The target is a bacterial UBP-type domain-containing protein.

Target sequence: MDLDGACTHINALGAVTRPKKLECEDCIKIGADWVHLRTCQTCGGTRCCDSSPNRHASRHAKSSGHPVVSSAEPGERWLYCYPDDNAAEY

Starting antibody Fv, with heavy (HC) and light (LC) chains each numbered sequentially: VH: QVQLQESGPGLVKPSQTLSLTCSFSGFSFRANFAIVGWIRQPSGKGLEWLAHIDWSDKTEYNPSLKSRLTISKDTSKNQVSLKITSVTAADTAVYFCAHSRYYDEERNYWGQGTLVTVSS VL: DIQMTQSTSSLSASVGDRVTITCRASQSISNRLNWYQQKPGKAVKLLIYYASNLRSGVPSRFSGSGSGTDYTLTISSLQQEDFATYFCQQHYSYPYTFGQGTKLEIK

In silico complex, binder last:
């Protein structure tokens, strides 16, 4: 990617990975709800956002070291890097 | 750490234009999908949302005041400004600026406020 | 405009009490509801977002609940530092609107 103002982690992406399902894979395992979804750009997993009770996406980023998520919400085209606290539209 | 500080004239005469500035640090509009807005509180009264501006220059105004309000940003100075034209005593209030981030509702920060008195 | 009503403007309580503050919206707001704490001379603080999510760093004695039009902030065991004014705010539609506030005072 060559997105203006985006950090090196975001711009290291070749293409944006889409969600396989519109659900939080970790919430499903425990029967929990989510607000919005994020898709990890390293492993492709889709997990709940920080507005959700469980905040699975940010927990995954911390535990795995995978830095970048995309919004998995319909009609949204943006990336977020947890280590750099940096967002970009694509 | 995020900080916001309001500055204003303190005292404004009726019919003049009130100009307010919010100086901030600890975020950038583009990199953090930032939103900065203005809220006011007349003495002993509730909070009234006035306007906000986002990272893409999109603005929203309270429709009851929209004809008198202008919000703008200067990203090179880390500042957001609000102008209120044709002020009256009803515009006397403490004015707050506040920051939020798109899709990150937990990141919500307010300044301490600045009092503006419209003398009649 | 969505009107937000806090039916109680002032509430007296003692340290250790359980306190409940209510907020009613004039129409359903789909949990787009924040709770704020205001103390004189200090920046307003977000306590609860999306109706029930506790902001990081806010003590666990604070909780939010409700849905549709009726929302509640609860303080399970009141502490000295909790004496303040509490506002609800909807962000479902523009203009964003606040409840008139509930001032929590020492008994």
């Amino acid at each position: 990617m060559d997105l203006d103002g985006a950090c090196t982690h975001i711009n290291a992406l070749g293409a944006v990975t889409r969600p396989k399902k519109l659900e939080c894979e970790d919430c499903i395992k425990i029967g929990a709800d989510w607000v919005h979804l994020r898709t990890c750009q390293t492993c492709g997993g889709t997990r709940c956002c920080d507005s959700s009770p469980n905040r699975h996406a940010s927990r995954h980023a911390k535990s795995s070291g995978h830095p970048v998520v995309s919004s998995a919400e319909p009609g949204e085209r943006w990336l977020y890097c947890y280590p750099d606290d940096n967002a970009a539209e694509y | 750490q995020v900080q916001l500080q309001e500055s204003g004239p303190g005292l404004v005469k009726p019919s003049q234009t009130l100009s307010l500035t919010c100086s901030f640090s600890g975020f950038s509009f583009r990199a953090n999908f930032a939103i900065v807005g203005w809220i006011r509180q007349p003495s002993g009264k509730g909070l009234e949302w006035l306007a906000h501006i986002d990272w893409s220059d999109k603005t929203e105004y309270n429709p009851s005041l929209k004809s008198r309000l202008t919000i703008s940003k200067d990203t090179s100075k880390n500042q957001v400004s609000l102008k209120i034209t044709s002020v009256t005593a009803a515009d006397t209030a403490v004015y707050f600026c506040a920051h939020s981030r798109y899709y990150d509702e937990e990141r919500n920060y307010w300044g301490q406020g600045t009092l503006v008195t419209v003398s009649s | 405009d969505i009107q937000m009503t806090q039916s109680t403007s002032s509430l007296s309580a003692s340290v250790g009490d359980r306190v409940t503050i209510t907020c009613r919206a004039s129409q359903s707001i789909s949990n787009r509801l924040n709770w704020y704490q205001q103390k004189p001379g200090k920046a307003v603080k977000l306590l609860i977002y999306y109706a029930s999510n506790l902001r990081s760093g806010v003590p666990s004695r604070f909780s939010g609940s409700g849905s549709g039009t009726d929302y509640t902030l609860t303080i399970s065991s009141l502490q000295q530092e909790d004496f303040a004014t509490y506002f609800c705010q909807q962000h479902y539609s523009y203009p964003y609107t606040f409840g008139q506030g509930t001032k929590l005072e020492i008994k």

All structures and binding changes here are computed predictions, unconfirmed by measurement.

Q: Trial 1 puts glycine in place of HC Arg30, isoleucine in place of HC Phe33 and tyrosine in place of HC Arg101. What happens?

A: Predicted affinity decreases sharply, so the starting antibody remains the working design. The arginines form salt bridges with target Asp4 and Asp85, respectively, and HC Phe33 rests against target Trp78, Ala87, Ala88 and Glu89. The variant cannot be placed reliably on the target. Losing positive charges that face aspartates is a plausible cause, though no replacement is isolated.

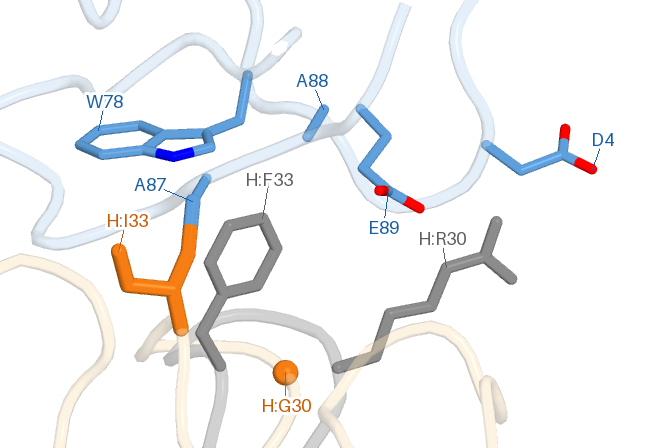
Isoleucine for HC Phe33 and glycine for HC Arg30, with old side chains gray, new ones orange, and target Asp4, Trp78 and Ala87 to Glu89 blue. The close-ups each come from a single predicted structure, whose polar contacts are dashed; the text counts only contacts that most of the models share.

Q: What does trial 2 do, with arginine in place of HC Tyr103 and phenylalanine in place of LC Tyr49?

A: It is predicted to weaken binding greatly. HC Tyr103, in CDR-H3, lies against target Trp78, while the framework's LC Tyr49 hydrogen-bonds to target Arg55 and the Asp50 backbone. No dependable complex emerges; losing the first tyrosine's ring or the second's hydroxyl could be responsible.

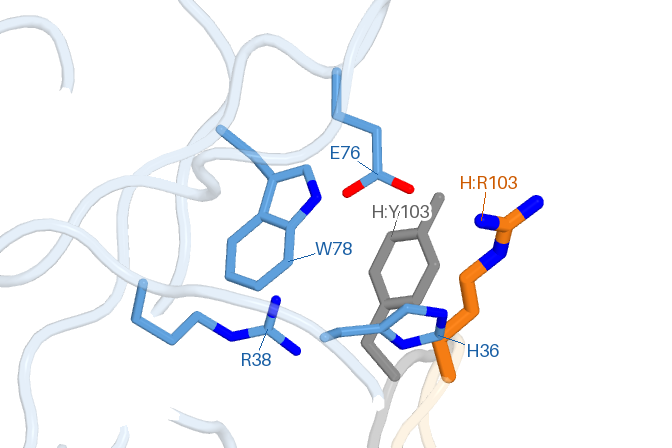
Arginine for HC Tyr103, overlaid on the earlier pose, with target His36, Arg38, Glu76 and Trp78.

Q: Trial 3 has histidine in place of HC Phe33 and tryptophan in place of LC Tyr50. How does it compare?

A: It scores far below the working design. HC Phe33 covers the patch around target Trp78, and LC Tyr50, in CDR-L2, touches target Val35. The new contacts are uncertain, but histidine may be too polar or tryptophan too bulky.

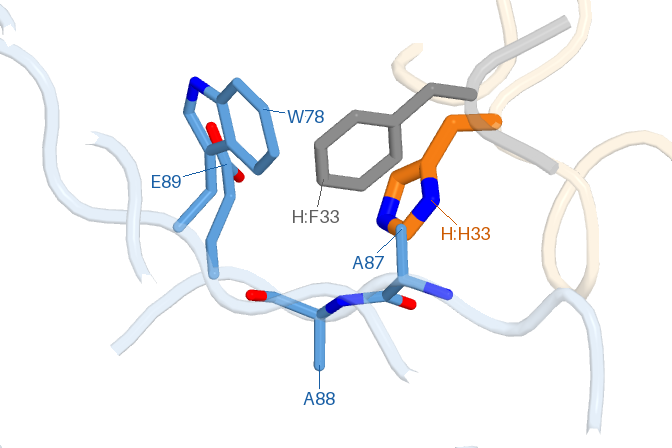
Histidine for HC Phe33, overlaid on the earlier pose, with target Trp78 and Ala87 to Glu89.

Q: In trial 4, CDR-H3 takes arginine in place of HC Tyr102 and histidine in place of HC Glu105. What follows?

A: The variant is expected to be a much weaker binder. The tyrosine only grazes target Glu76 and Trp78, while the glutamate hydrogen-bonds to target Ser51. Disturbing that bond may matter, but without a trustworthy structure the cause stays open.

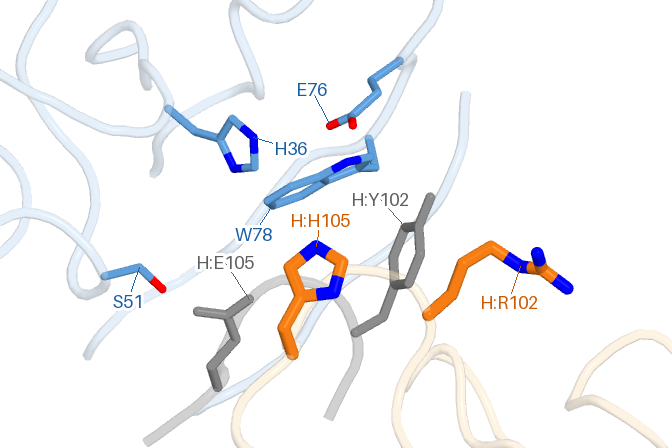
Arginine for HC Tyr102 and histidine for HC Glu105, with target His36, Ser51, Glu76 and Trp78.

Q: Trial 5 puts glutamate in place of both HC Arg30 and HC Arg107, and tryptophan in place of LC Leu54. What is the effect?

A: This is predicted to diminish binding severely. The arginines pair with target Asp4 and Asp85, respectively, and the leucine's backbone bonds to target Arg55. The variant's position is unresolved, but glutamates facing aspartates would probably turn attraction into repulsion.

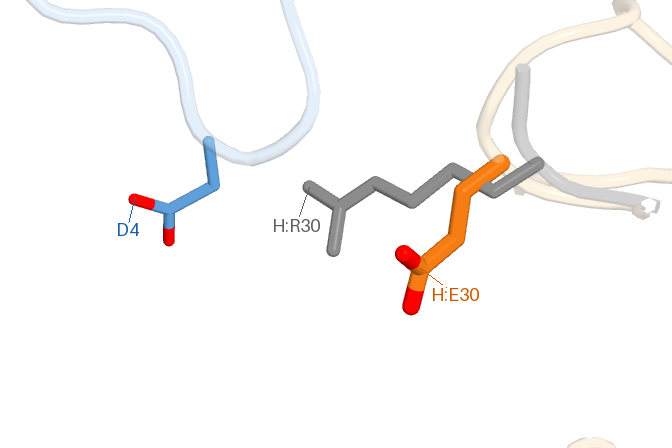
Glutamate for HC Arg30, with target Asp4.

Q: How does trial 6 fare, with lysine in place of HC Arg30, threonine in place of HC Arg107 and valine in place of LC Ser56?

A: Predicted affinity decreases. Lysine preserves the salt bridge to target Asp4, but threonine loses the one to target Asp85, and valine loses serine's hydrogen bond to target Arg55. These missing polar contacts are the likely cost.

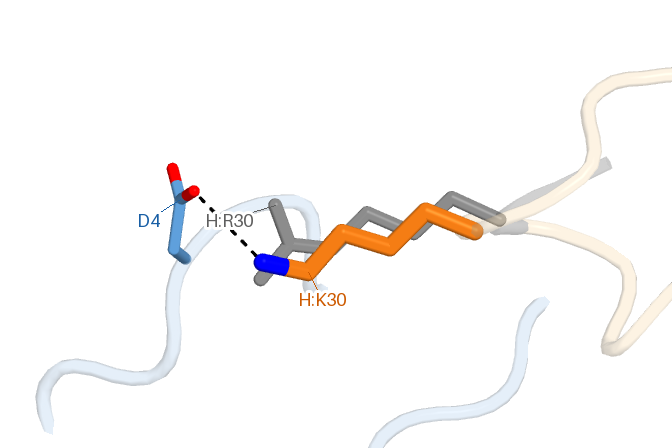
Lysine for HC Arg30, with target Asp4.

Q: Trial 7 has only asparagine in place of HC Arg30, in CDR-H1. What results?

A: The replacement is predicted to weaken binding greatly. Neutral, shorter asparagine cannot reproduce arginine's salt bridge with target Asp4, and no reliable binding mode is found. This suggests that positive charge matters here.

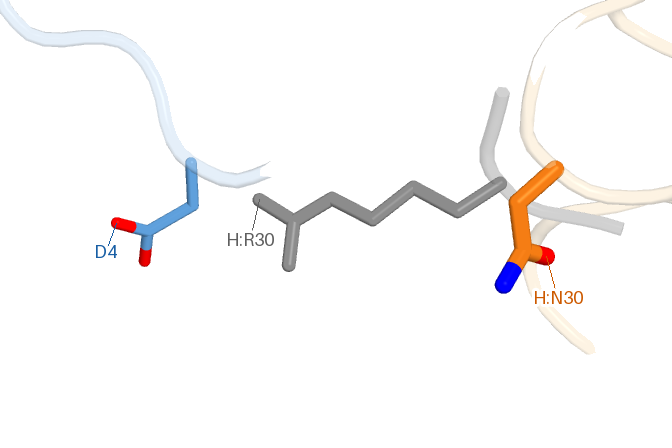
Asparagine for HC Arg30, with target Asp4.

Q: What about trial 8, with aspartate in place of HC Asn32 and lysine in place of HC Arg101?

A: It scores far below the working design. Both original residues engage target Asp85: asparagine bonds to its backbone and arginine to its carboxylate. The new arrangement is unclear. Aspartate may repel that carboxylate, or lysine may fail to match arginine's geometry.

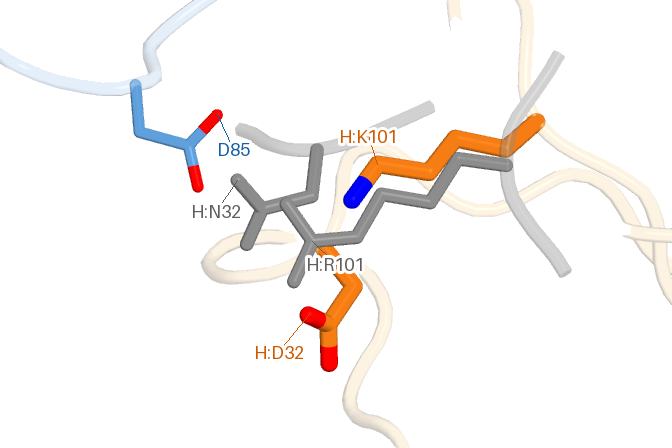
Lysine for HC Arg101 and aspartate for HC Asn32, with target Asp85.

Q: Trial 9 has only lysine in place of HC Arg30. What results?

A: Predicted affinity increases, and this becomes the working design. Lysine retains the salt bridge to target Asp4, though not arginine's packing against it. That fits a need for positive charge without explaining lysine's advantage. It also points to the other replacements as the trouble in trial 6.

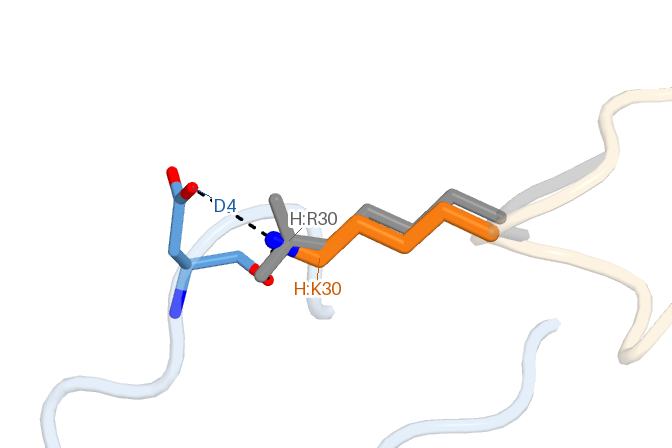
Lysine for HC Arg30, with target Asp4.

Q: Trial 10 puts asparagine in place of LC Ser56, in CDR-L2. How does it compare?

A: Predicted affinity is essentially unchanged, and serine stays. In the current working design it has no lasting target contact, and asparagine makes none either. A hydrogen bond appears between the LC Leu54 backbone and target Arg55, without evident benefit.

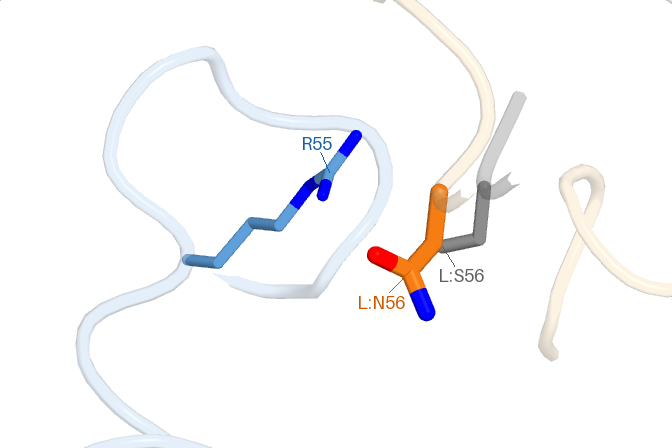
Asparagine for LC Ser56, with target Arg55.

Q: What does proline in place of HC Tyr102 do in trial 11?

A: It is predicted to diminish binding sharply. The tyrosine now hydrogen-bonds to target Glu76 and leans against both it and Trp78, whereas the variant has no well-defined placement. Proline removes that side chain and restricts the backbone, possibly distorting CDR-H3.

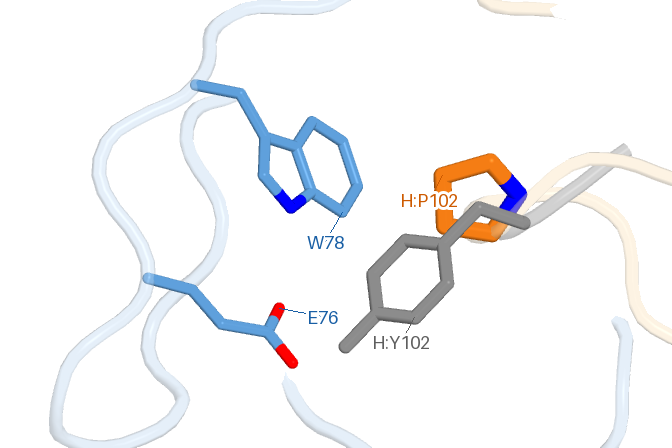
Proline for HC Tyr102, with target Glu76 and Trp78.

Q: Trial 12 combines aspartate in place of HC Glu105 with proline in place of LC Tyr96. What happens?

A: The pair is predicted to strengthen binding, and both are carried forward. Glutamate by now only brushes target Ser51, whereas aspartate hydrogen-bonds to it, perhaps because the shorter side chain positions its carboxylate better. LC position 96, in CDR-L3, has no stable target contact before or after, but could contribute indirectly.

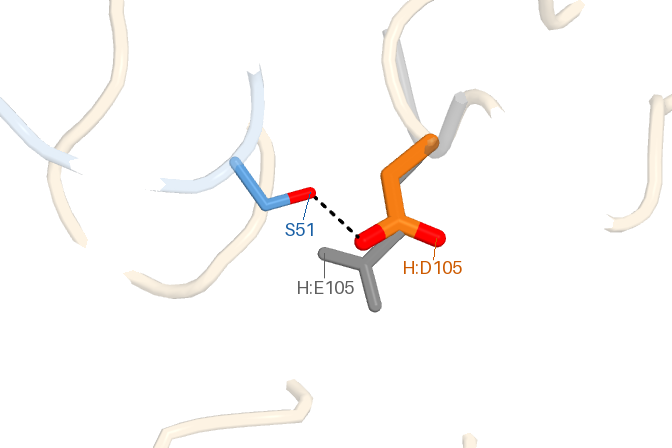
Aspartate for HC Glu105, with target Ser51.

Q: Trial 13 puts glycine in place of both HC Ser100 and LC Asn31, and lysine in place of LC Arg32. What follows?

A: The variant scores below the working design. Of the original residues, only LC Arg32, in CDR-L1, reaches the target, lightly touching His36; none of the replacements holds a contact. The contacts explain little, though the glycines may loosen their loops.

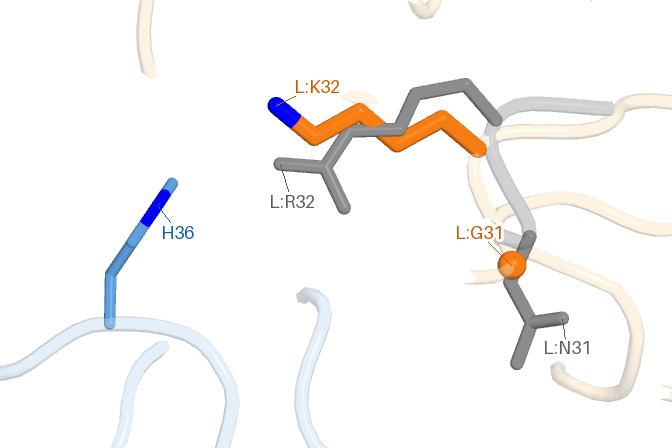
Lysine for LC Arg32 and glycine for LC Asn31, with target His36.

Q: How does trial 14 fare, with serine in place of LC Tyr49?

A: It is expected to be a weaker binder. Tyrosine hydrogen-bonds to target Arg55 and the Asp50 backbone, and serine reaches neither, presumably because it is too short. A new bond from the LC Leu54 backbone to target Arg55 does not make up the difference.

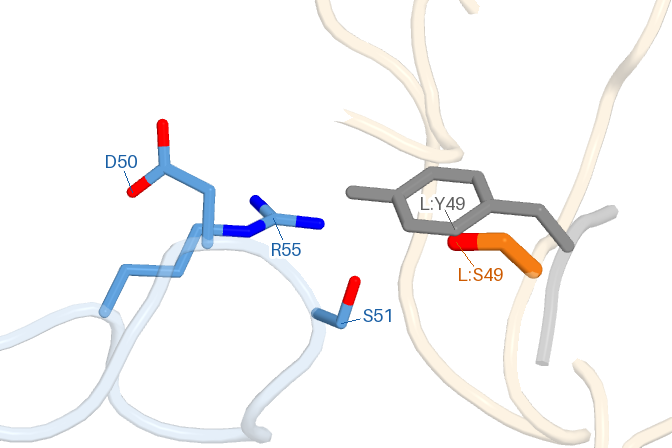
Serine for LC Tyr49, with target Asp50, Ser51 and Arg55.

Q: In trial 15, CDR-H1 takes valine in place of HC Ala31 and tyrosine in place of HC Phe33. What is the effect?

A: Predicted affinity decreases steeply. The alanine's backbone bonds to Asn86 and Ala87 on a target strand, while the phenylalanine sits against that strand and target Trp78. No convincing complex is obtained. Valine's branching or tyrosine's hydroxyl might disrupt this close fit.

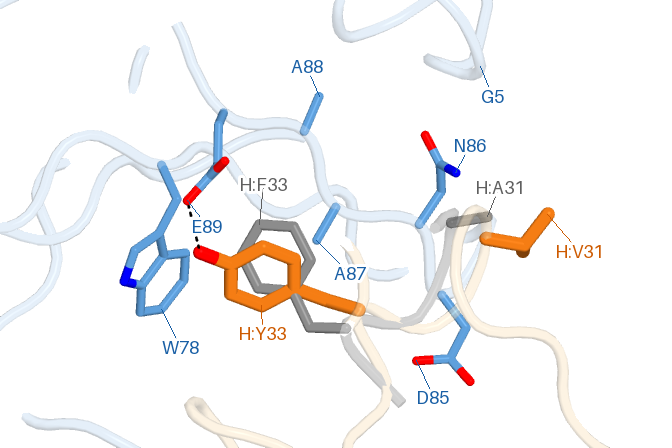
Tyrosine for HC Phe33 and valine for HC Ala31, with target Gly5, Trp78 and Asp85 to Glu89.

Q: Trial 16 has leucine in place of HC Phe33, valine in place of HC Ile35 and isoleucine in place of HC Tyr102. How does it compare?

A: The set is predicted to boost binding, and all three enter the working design. Leucine keeps the packing against target Trp78, Ala87 and Ala88 but leaves Glu89, which HC Trp55, in CDR-H2, now touches and hydrogen-bonds to. HC Ile102 stays against target Trp78 while giving up the bond to Glu76, and LC Tyr49 gains packing against target Ser51. HC position 35 makes no persistent contact either way. Smaller nonpolar side chains may let the surfaces settle together, but no replacement can be credited alone.

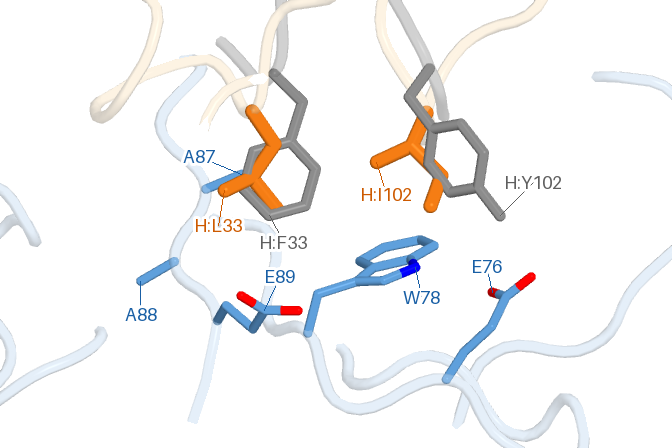
Leucine for HC Phe33 and isoleucine for HC Tyr102, with target Glu76, Trp78 and Ala87 to Glu89.

Q: Trial 17 puts serine in place of HC Ala31 and lysine in place of HC Asp105. What happens?

A: It scores far below the working design. Serine preserves the backbone bonds to target Asn86 and Ala87, and HC Leu33 gains contact with target Glu89, but lysine loses the bond to target Ser51. The charge reversal is the likelier cause, although it is not tested separately.

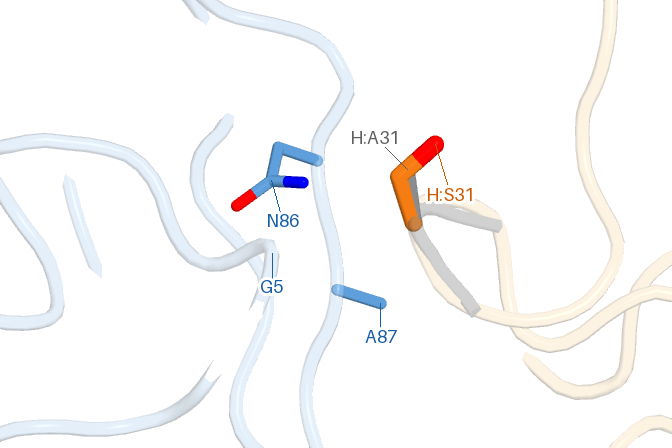
Serine for HC Ala31, with target Gly5, Asn86 and Ala87.

The best design comes from trial 16 and is expected to be a much stronger binder than the start, with a confidently modelled interface. It carries HC Lys30, Leu33, Val35, Ile102 and Asp105, plus LC Pro96.

Final sequence: VH: QVQLQESGPGLVKPSQTLSLTCSFSGFSFKANLAVVGWIRQPSGKGLEWLAHIDWSDKTEYNPSLKSRLTISKDTSKNQVSLKITSVTAADTAVYFCAHSRIYDDERNYWGQGTLVTVSS VL: DIQMTQSTSSLSASVGDRVTITCRASQSISNRLNWYQQKPGKAVKLLIYYASNLRSGVPSRFSGSGSGTDYTLTISSLQQEDFATYFCQQHYSYPPTFGQGTKLEIK

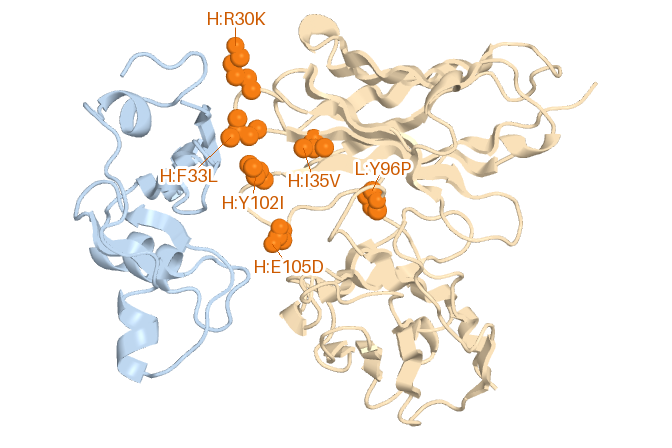
The final complex, with the target pale blue, the binder pale orange and side chains that differ from the start as orange spheres.

Against this target, the predictions favor positive charges facing its aspartates: lysine at HC 30 for target Asp4, and arginines at HC 101 and 107 for target Asp85. They also favor nonpolar packing around target Trp78, supplied by HC Leu33, Ile102 and Tyr103. Alongside these, the HC Ala31 backbone, HC Asn32 and HC Trp55 hydrogen-bond to the target strand from Asp85 to Glu89. The target loop bearing Ser51 and Arg55 appears to suit hydrogen-bonding partners of suitable reach, namely HC Asp105, LC Tyr49 and LC Asn53, while LC Tyr50 covers target Val35.

The clearest things to avoid, each tested alone, are asparagine at HC 30, proline at HC 102 and serine at LC 49. Less directly, the combined replacements argue against acidic residues facing target Asp4 or Asp85, and against histidine or lysine at HC 105. At HC 33, isoleucine, histidine and tyrosine appear only in combinations predicted to weaken binding, leaving leucine and phenylalanine as the choices the predictions support.